# An antibody Fv against a cyanobacterial PIN domain-containing protein

The starting design is an antibody Fv modelled against a mostly helical surface of a PIN domain-containing protein from Cyanophyceae. All structures and outcomes here come from computation, and none has been measured in an experiment.

Target, possibly one domain of the full protein: MRRVFADTGYWVALLNPKDELHQKARDISKQMDSLYIFTSEMVLAEVLNDFSKRGAFFRQAAIELIESLYNHPNVTVIQQPDYRVWVKQP

Starting design: VH: EVQLVESGGGLVQPGKSLKLSCEASGFTFSHFDMHWVRQAPGRGLESVAYIDNDGRSIKYADAVKGRFTVSRDNAKNLLFLQMNILKSEDTAMYYCARFLILSSYWGQGTMVTVSS VL: DIQMTQSPSSLPASLGDRVTINCQASQDIDDLLNWYQQKPGKAPKLLIYYTDNLADGVPSRFSGSGSGRDSSFTISSLESEDIGSYYCQQLYALPVTFGPGTKLEIK

Binder residues carry H: for the heavy chain or L: for the light chain, and target residues have no prefix. Numbering is sequential along each chain.

The heavy chain follows the target helix bearing Q60, I63, E64 and E67, while CDR-H3 and CDR-L3 meet around F57. The light chain also covers the loop residues P17 and K18 and reaches H22 and R26. Each design is made from, and compared with, the best so far, called the parent sequence.

## The helix face and its basic flank

The first design combines H:F32Q, H:L102V and L:D56S. In the parent sequence, H:F32 lies against Q60, I63 and E64, H:L102 rests on L15, and L:D56 forms a salt bridge with R26. Our model estimates that the combination greatly diminishes binding. All three new side chains only graze the target, and H:S103 loses its hydrogen bond to E64. Lost packing and lost charge pairing could both contribute.

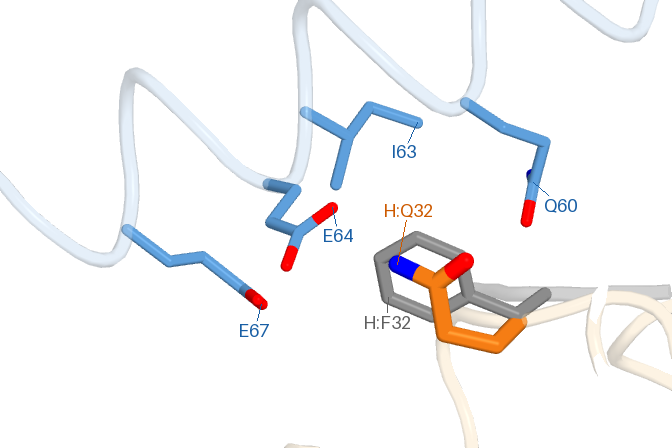
H:F32Q beside Q60, I63, E64 and E67, with the old side chain gray, the new one orange and target residues blue. In every panel, a dashed line is a polar contact in that particular model; the description keeps to bonds found in a majority of the models.

Let's talk about H:T28Y, H:H31I and L:D30F. H:T28 and H:H31 both hydrogen-bond to E67, H:H31 also touches I63, and L:D30 pairs with K18. Together the substitutions are predicted to hurt binding severely. The Fv can no longer be placed reliably, so its new contacts are unknown. Replacing polar partners of charged residues with bulky or nonpolar groups is a plausible cause.

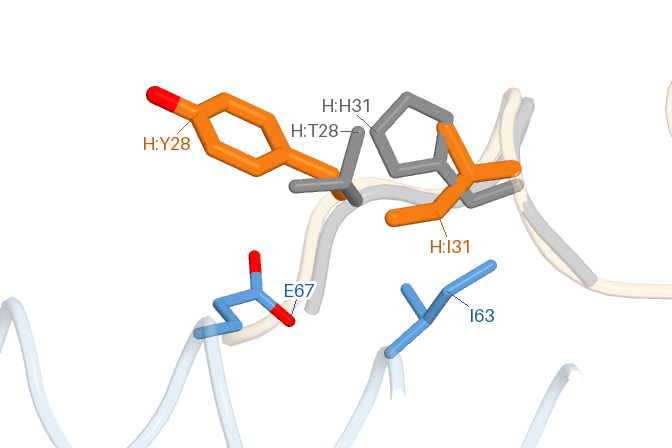
H:H31I and H:T28Y near I63 and E67.

It is through L:L94F, at a leucine resting on F57, that the binder is next modified, and its predicted affinity holds about steady. The phenylalanine finds no lasting target contact, while H:L102 picks up P17. The leucine's contact therefore seems dispensable, but the substitution is not carried forward.

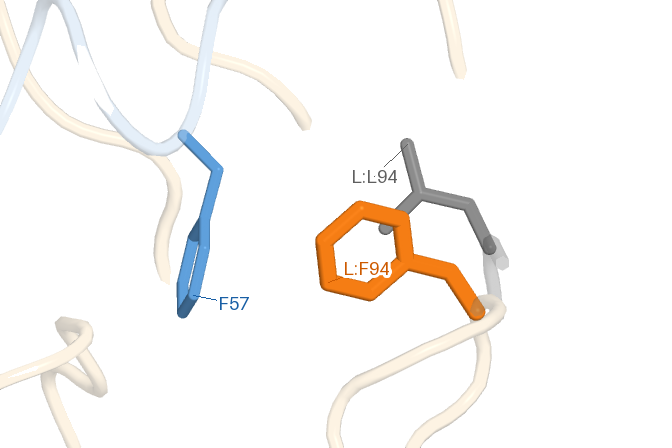
L:L94F with target residue F57.

H:R98E, L:Y49F and L:Y50D change both chains. H:R98 forms a salt bridge with E64, L:Y49 lies against P17 and R26 and hydrogen-bonds to H22 and R26, and L:Y50 covers P17 and K18. Our model estimates much weaker binding. H:E98 has no stable contact, and L:F49 keeps the packing without the hydrogen bonds. L:D50 stays on P17 and gains a salt bridge to K18, apparently too little to offset losing the L:Y49 hydroxyl and placing an acid near E64.

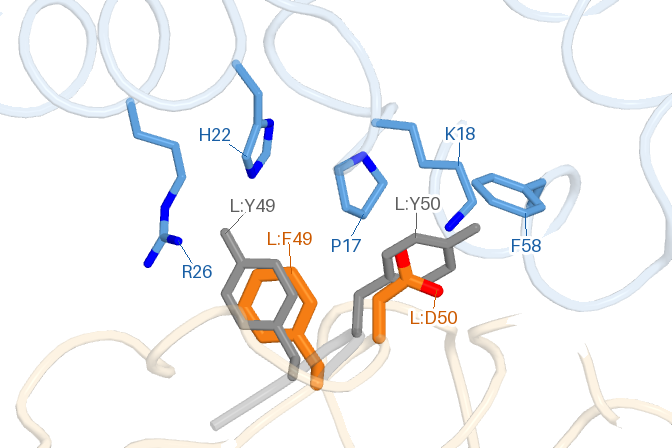
L:Y49F and L:Y50D among P17, K18, H22, R26 and F58.

Consider H:F32I alone, which replaces the ring spanning Q60, I63 and E64. It is predicted to hurt binding. Isoleucine merely brushes Q60, and the H:S103 bond to E64 disappears, as it does in the design containing H:F32Q. Hydrophobicity alone seems insufficient here, and the reach and flat face of the ring probably matter.

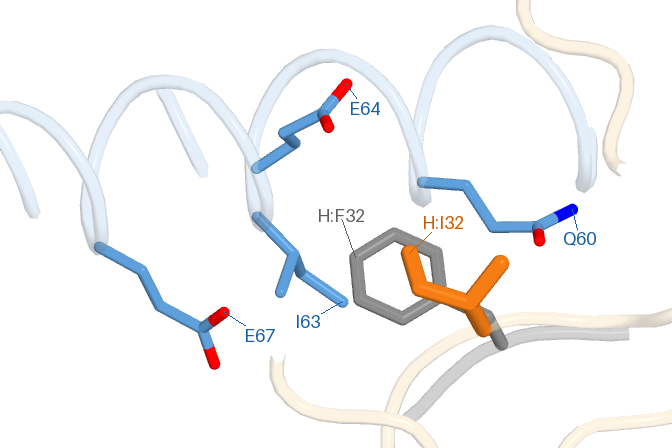
H:F32I facing Q60, I63, E64 and E67.

With L:L32S the binder changes at a leucine that has no stable target contact, and its predicted affinity rises. Serine makes no such contact either, but neighbouring L:D31 now lies against K18 and forms a salt bridge with it, and H:H31 gains a backbone hydrogen bond to Q60. The smaller residue may let CDR-L1 settle more favourably, although the same K18 bridge also appears in the weaker H:F32I design. L:L32S joins the parent sequence.

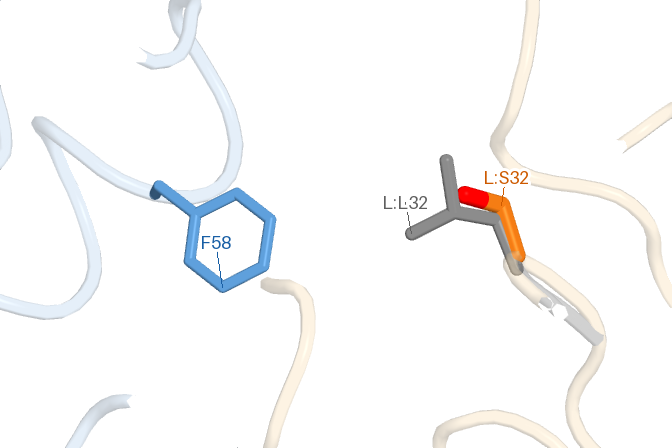
L:L32S shown with target residue F58.

## Along the helix from F57 to E67

H:I101L reshapes a CDR-H3 side chain that sits against F57 and F58. Our model estimates essentially unchanged binding. Leucine keeps both rings and also reaches P17 and A61, but L:Y50 loses contact with F58 and L:L94 with F57. The gains and losses may cancel, and H:I101 stays.

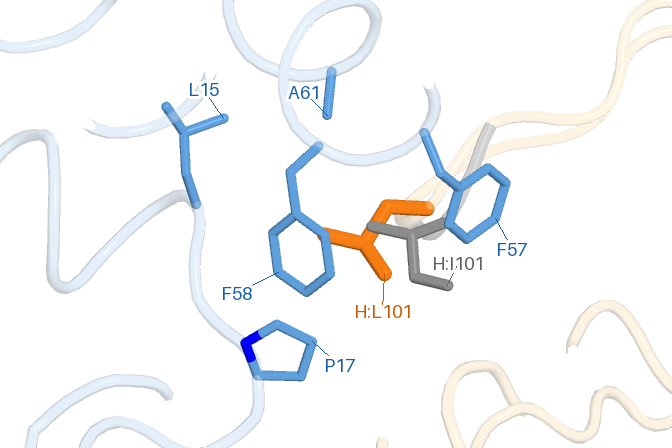
H:I101L among L15, P17, F57, F58 and A61.

Let's turn to H:T28K, at a threonine that hydrogen-bonds to E67. It makes little difference to predicted binding. Lysine lies against E67 without forming a salt bridge, a reminder that opposite charges placed close together need not pair. The parent sequence keeps threonine.

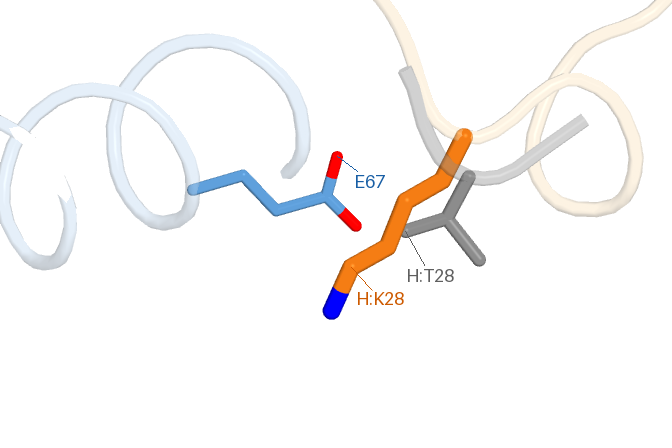
H:T28K next to E67.

Through H:L100N the binder exchanges a leucine lying against Q60 and E64, and its predicted affinity rises. Asparagine contacts Q60 and A61 and hydrogen-bonds to E64. Beside it, H:I101 gains a backbone-to-backbone hydrogen bond with F57 and H:L102 reaches A61, though CDR-H1 gives up some contact with Q60 and I63. An amide of about leucine's size probably suits these polar neighbours better and helps seat the loop. H:L100N is carried forward.

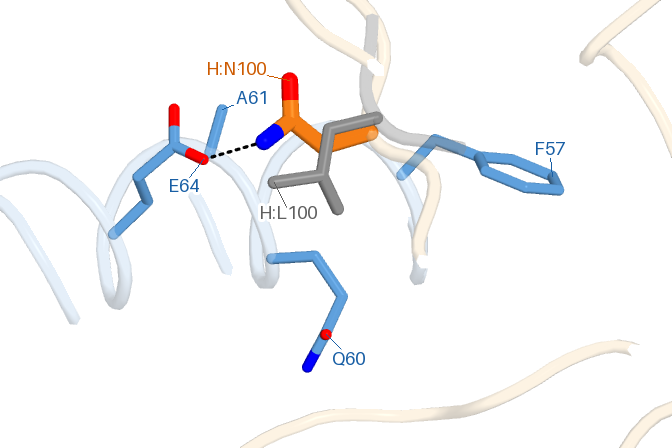
H:L100N with F57, Q60, A61 and E64.

H:N100S shortens that asparagine, which touches Q60 and A61 and bonds to E64. Our model estimates that it diminishes binding. Serine retains the same partners, including the hydrogen bond, so the contacts do not explain the drop. The longer amide may offer better fit or bond geometry, and it remains in place.

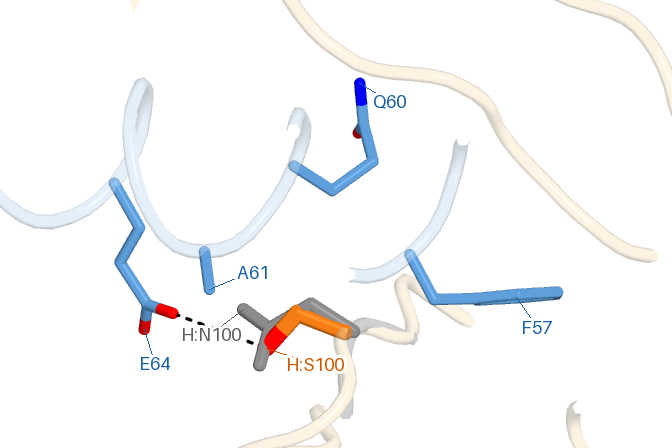
H:N100S with F57, Q60, A61 and E64.

## Q60, E64 and the neighbouring P17 loop

Let's talk about H:D33I, H:R98S and L:Y50R. H:D33 rests against Q60 and makes a backbone hydrogen bond to it, H:R98 pairs with E64, and L:Y50 covers P17, K18 and F58. The set is predicted to hurt binding badly, and no dependable bound arrangement emerges. Removing the E64 salt bridge and bringing a positive charge toward K18 are both plausible causes, but their effects cannot be separated from that of H:D33I.

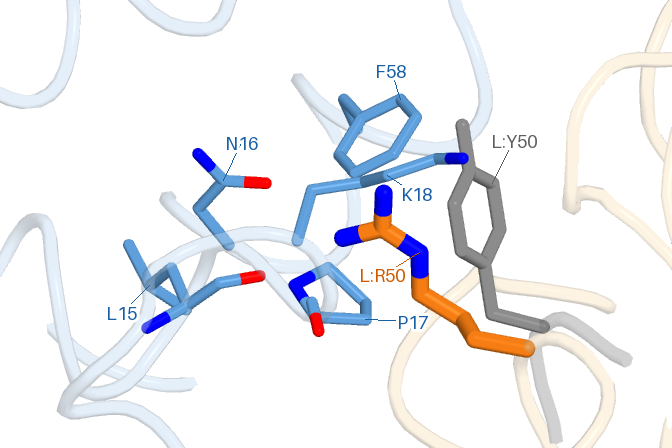
L:Y50R, with the variant laid onto the earlier design's pose, near L15, N16, P17, K18 and F58.

Next come H:D33N, H:F99S and L:Y50F. The aspartate engages Q60, the phenylalanine skims F57 and Q60, and the tyrosine covers P17, K18 and F58. With these substitutions, predicted affinity falls steeply. L:F50 preserves the ring's contacts, whereas H:N33 touches Q60 without the backbone bond. The H:R98 salt bridge to E64 also goes, as does H:F32 packing against I63 and E67. This suggests a disturbance on the heavy-chain side, where H:D33 or H:F99 may support the surrounding loops.

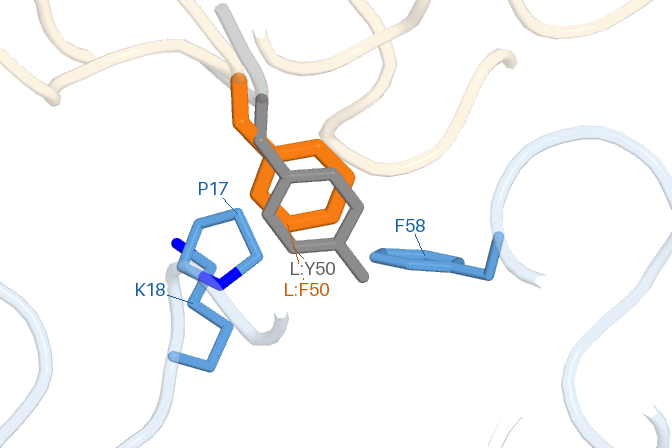
L:Y50F against P17, K18 and F58.

H:N100T, H:L102Q and L:A55E are tried together. H:N100 meets Q60, A61 and E64, H:L102 sits among L15, P17 and A61, and L:A55 has no lasting contact. Our model estimates reduced binding. Threonine keeps the E64 hydrogen bond, glutamine only skims L14, L15 and A61, and L:E55 finds no partner. Looser packing at H:102 may contribute, although H:N100S shows that replacing the asparagine can be costly even when the bond survives.

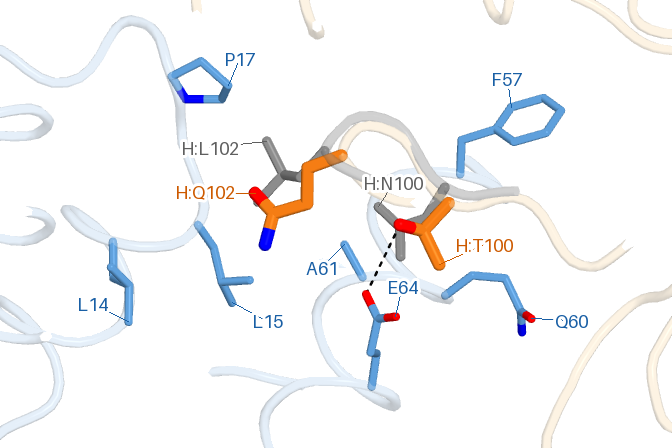
H:N100T and H:L102Q with L14, L15, P17, F57, Q60, A61 and E64.

## Around F57, E67 and L15

Consider L:V96L, at a valine that touches F57. It leaves predicted binding about the same. Leucine also touches F57, while H:H35 gains contact with that ring and H:Y105 with E64. The site seems to accept a slightly larger side chain without rewarding it, so valine stays.

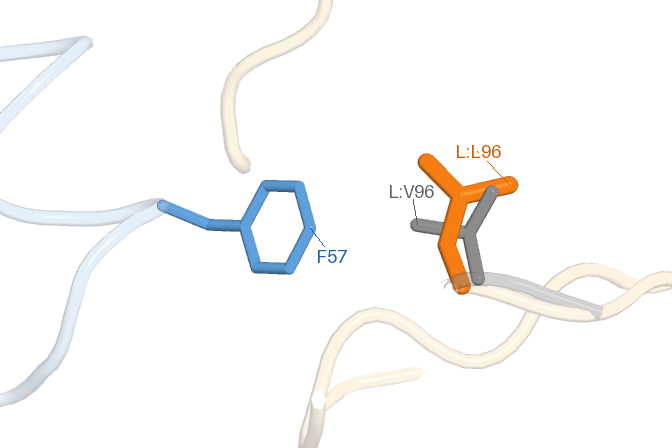
L:V96L beside F57.

The next design carries H:H31R, L:L94T and L:P95L. Beforehand, H:H31 hydrogen-bonds to E67, L:L94 rests on F57, and L:P95 has no stable target contact. Through these substitutions the binder's predicted affinity rises. Arginine forms a salt bridge with E67, L:T94 lightly brushes A56 and F57, and L:L95 stays off the target. H:T28 adds a backbone hydrogen bond to E67, and H:H35 and H:F99 close against F57. Charge pairing could help, as could a CDR-L3 freed of its proline. All three enter the parent sequence.

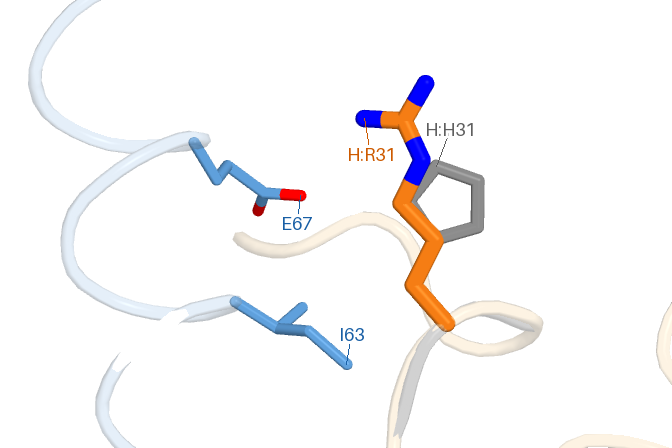
H:H31R near I63 and E67.

H:L102R puts a charge where leucine contacts L15, P17 and A61. Our model estimates no appreciable change in binding. Arginine trades that packing for a hydrogen bond to the L14 backbone and comes close to the like-charged R26, which gains a backbone hydrogen bond from L:L54. The new bonds may balance the repulsion and lost packing. Leucine is retained.

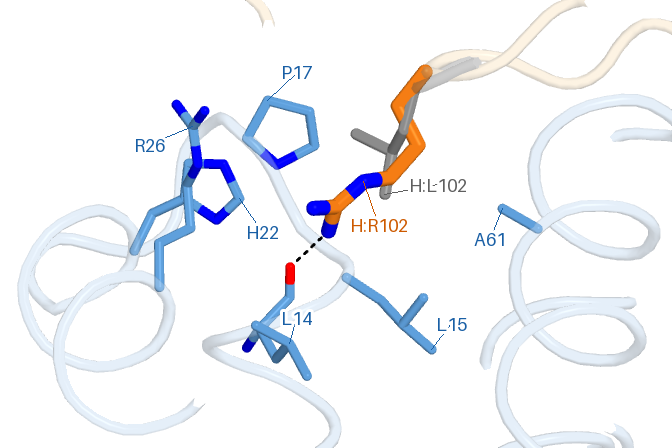
H:L102R among L14, L15, P17, H22, R26 and A61.

Let's look at H:T28P, L:N53V and L:L91Y. H:T28 bonds to E67 through backbone and side chain, L:N53 grazes P17 and H22, and L:L91 lies against F57. The combination is predicted to hurt binding greatly. Proline, lacking both a backbone NH and a hydroxyl, touches E67 without bonding, and L:V53 remains peripheral. L:Y91 still meets F57, but that target residue loses its H:H35 contact and its backbone bond with H:I101, and H:L102 leaves L15. Both the lost E67 bonds and crowding by the tyrosine are possible reasons.

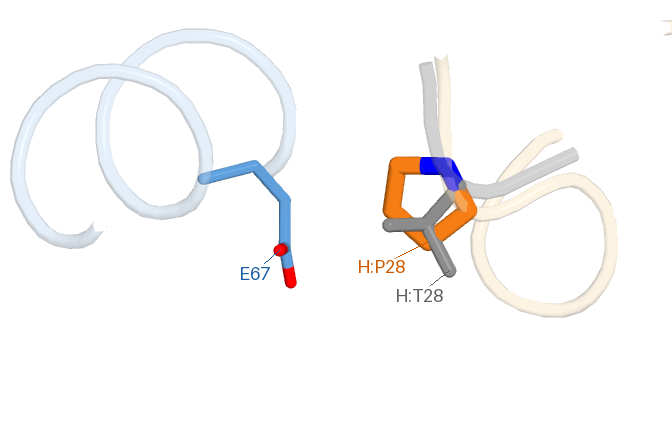
H:T28P next to E67.

H:R31H, L:A93D and L:T94L restore two starting residues and add an acid. In the parent sequence, H:R31 pairs with E67, L:A93 skims F57, and L:T94 skims A56 and F57. So modified, the binder's predicted affinity holds roughly steady. Histidine hydrogen-bonds to E67, the light-chain contacts stay faint, and H:D33 loses a hydrogen bond to Q60. Arginine thus appears nonessential, which hints that L:P95L contributes to the earlier gain, though L:A93D could be compensating here. The parent sequence is unchanged.

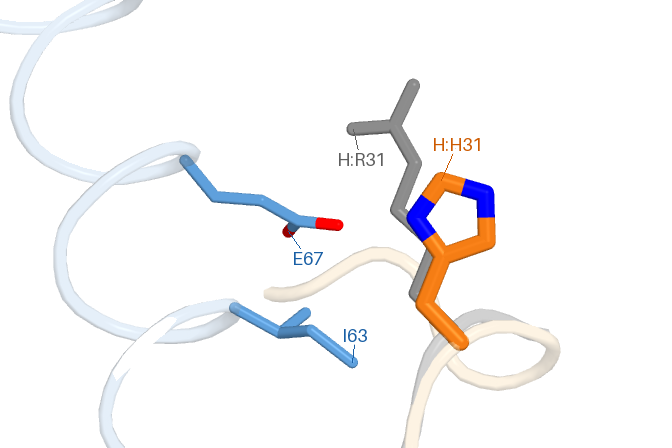
H:R31H near I63 and E67.

## The whole interface

The best design carries H:H31R, H:L100N, L:L32S, L:L94T and L:P95L. It is predicted to bind far better than the starting design, and its interface is modelled with confidence.

Final design: VH: EVQLVESGGGLVQPGKSLKLSCEASGFTFSRFDMHWVRQAPGRGLESVAYIDNDGRSIKYADAVKGRFTVSRDNAKNLLFLQMNILKSEDTAMYYCARFNILSSYWGQGTMVTVSS VL: DIQMTQSPSSLPASLGDRVTINCQASQDIDDSLNWYQQKPGKAPKLLIYYTDNLADGVPSRFSGSGSGRDSSFTISSLESEDIGSYYCQQLYATLVTFGPGTKLEIK

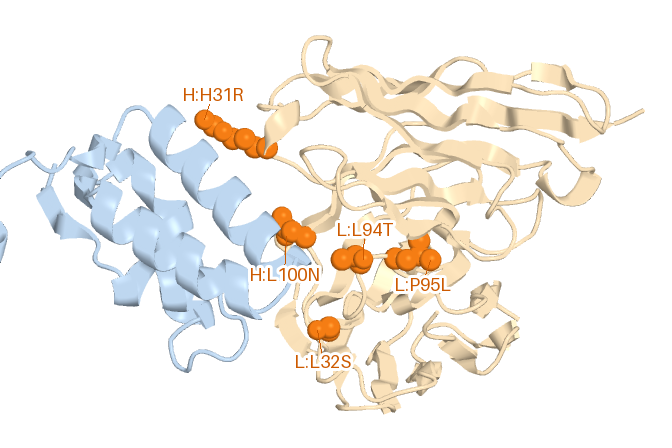
The final complex, with the target pale blue, the binder pale orange and side chains that differ from the start as orange spheres.

Along the Q60 to E67 helix, the predictions favor an aromatic ring at H:32 and asparagine at H:100, the clearest interface preferences from single substitutions. They also favor keeping polar partners around these: H:D33 for Q60, H:R98 for E64, and hydrogen-bond donors or positive side chains at H:28 and H:31 for E67, although that evidence comes largely from combined substitutions.

Around F57 and F58, the favored design uses hydrophobic residues, including H:I101, L:L91 and L:V96, with leucine tolerated at H:101 and L:96. H:L102 covers L15, where arginine does about as well. Tyrosines L:Y49 and L:Y50 cover P17, and the acids L:D31 and L:D56 meet the basic flank of K18, R26 and K30. Behind the contact surface, serine is favored over leucine at L:32.

The predictions disfavor losing the H:32 ring or shortening H:N100, as well as combinations that strip Q60, E64, E67 or R26 of their polar partners. Extra bulk or charge at the rim, as in L:L94F and H:T28K, brings no predicted gain by itself.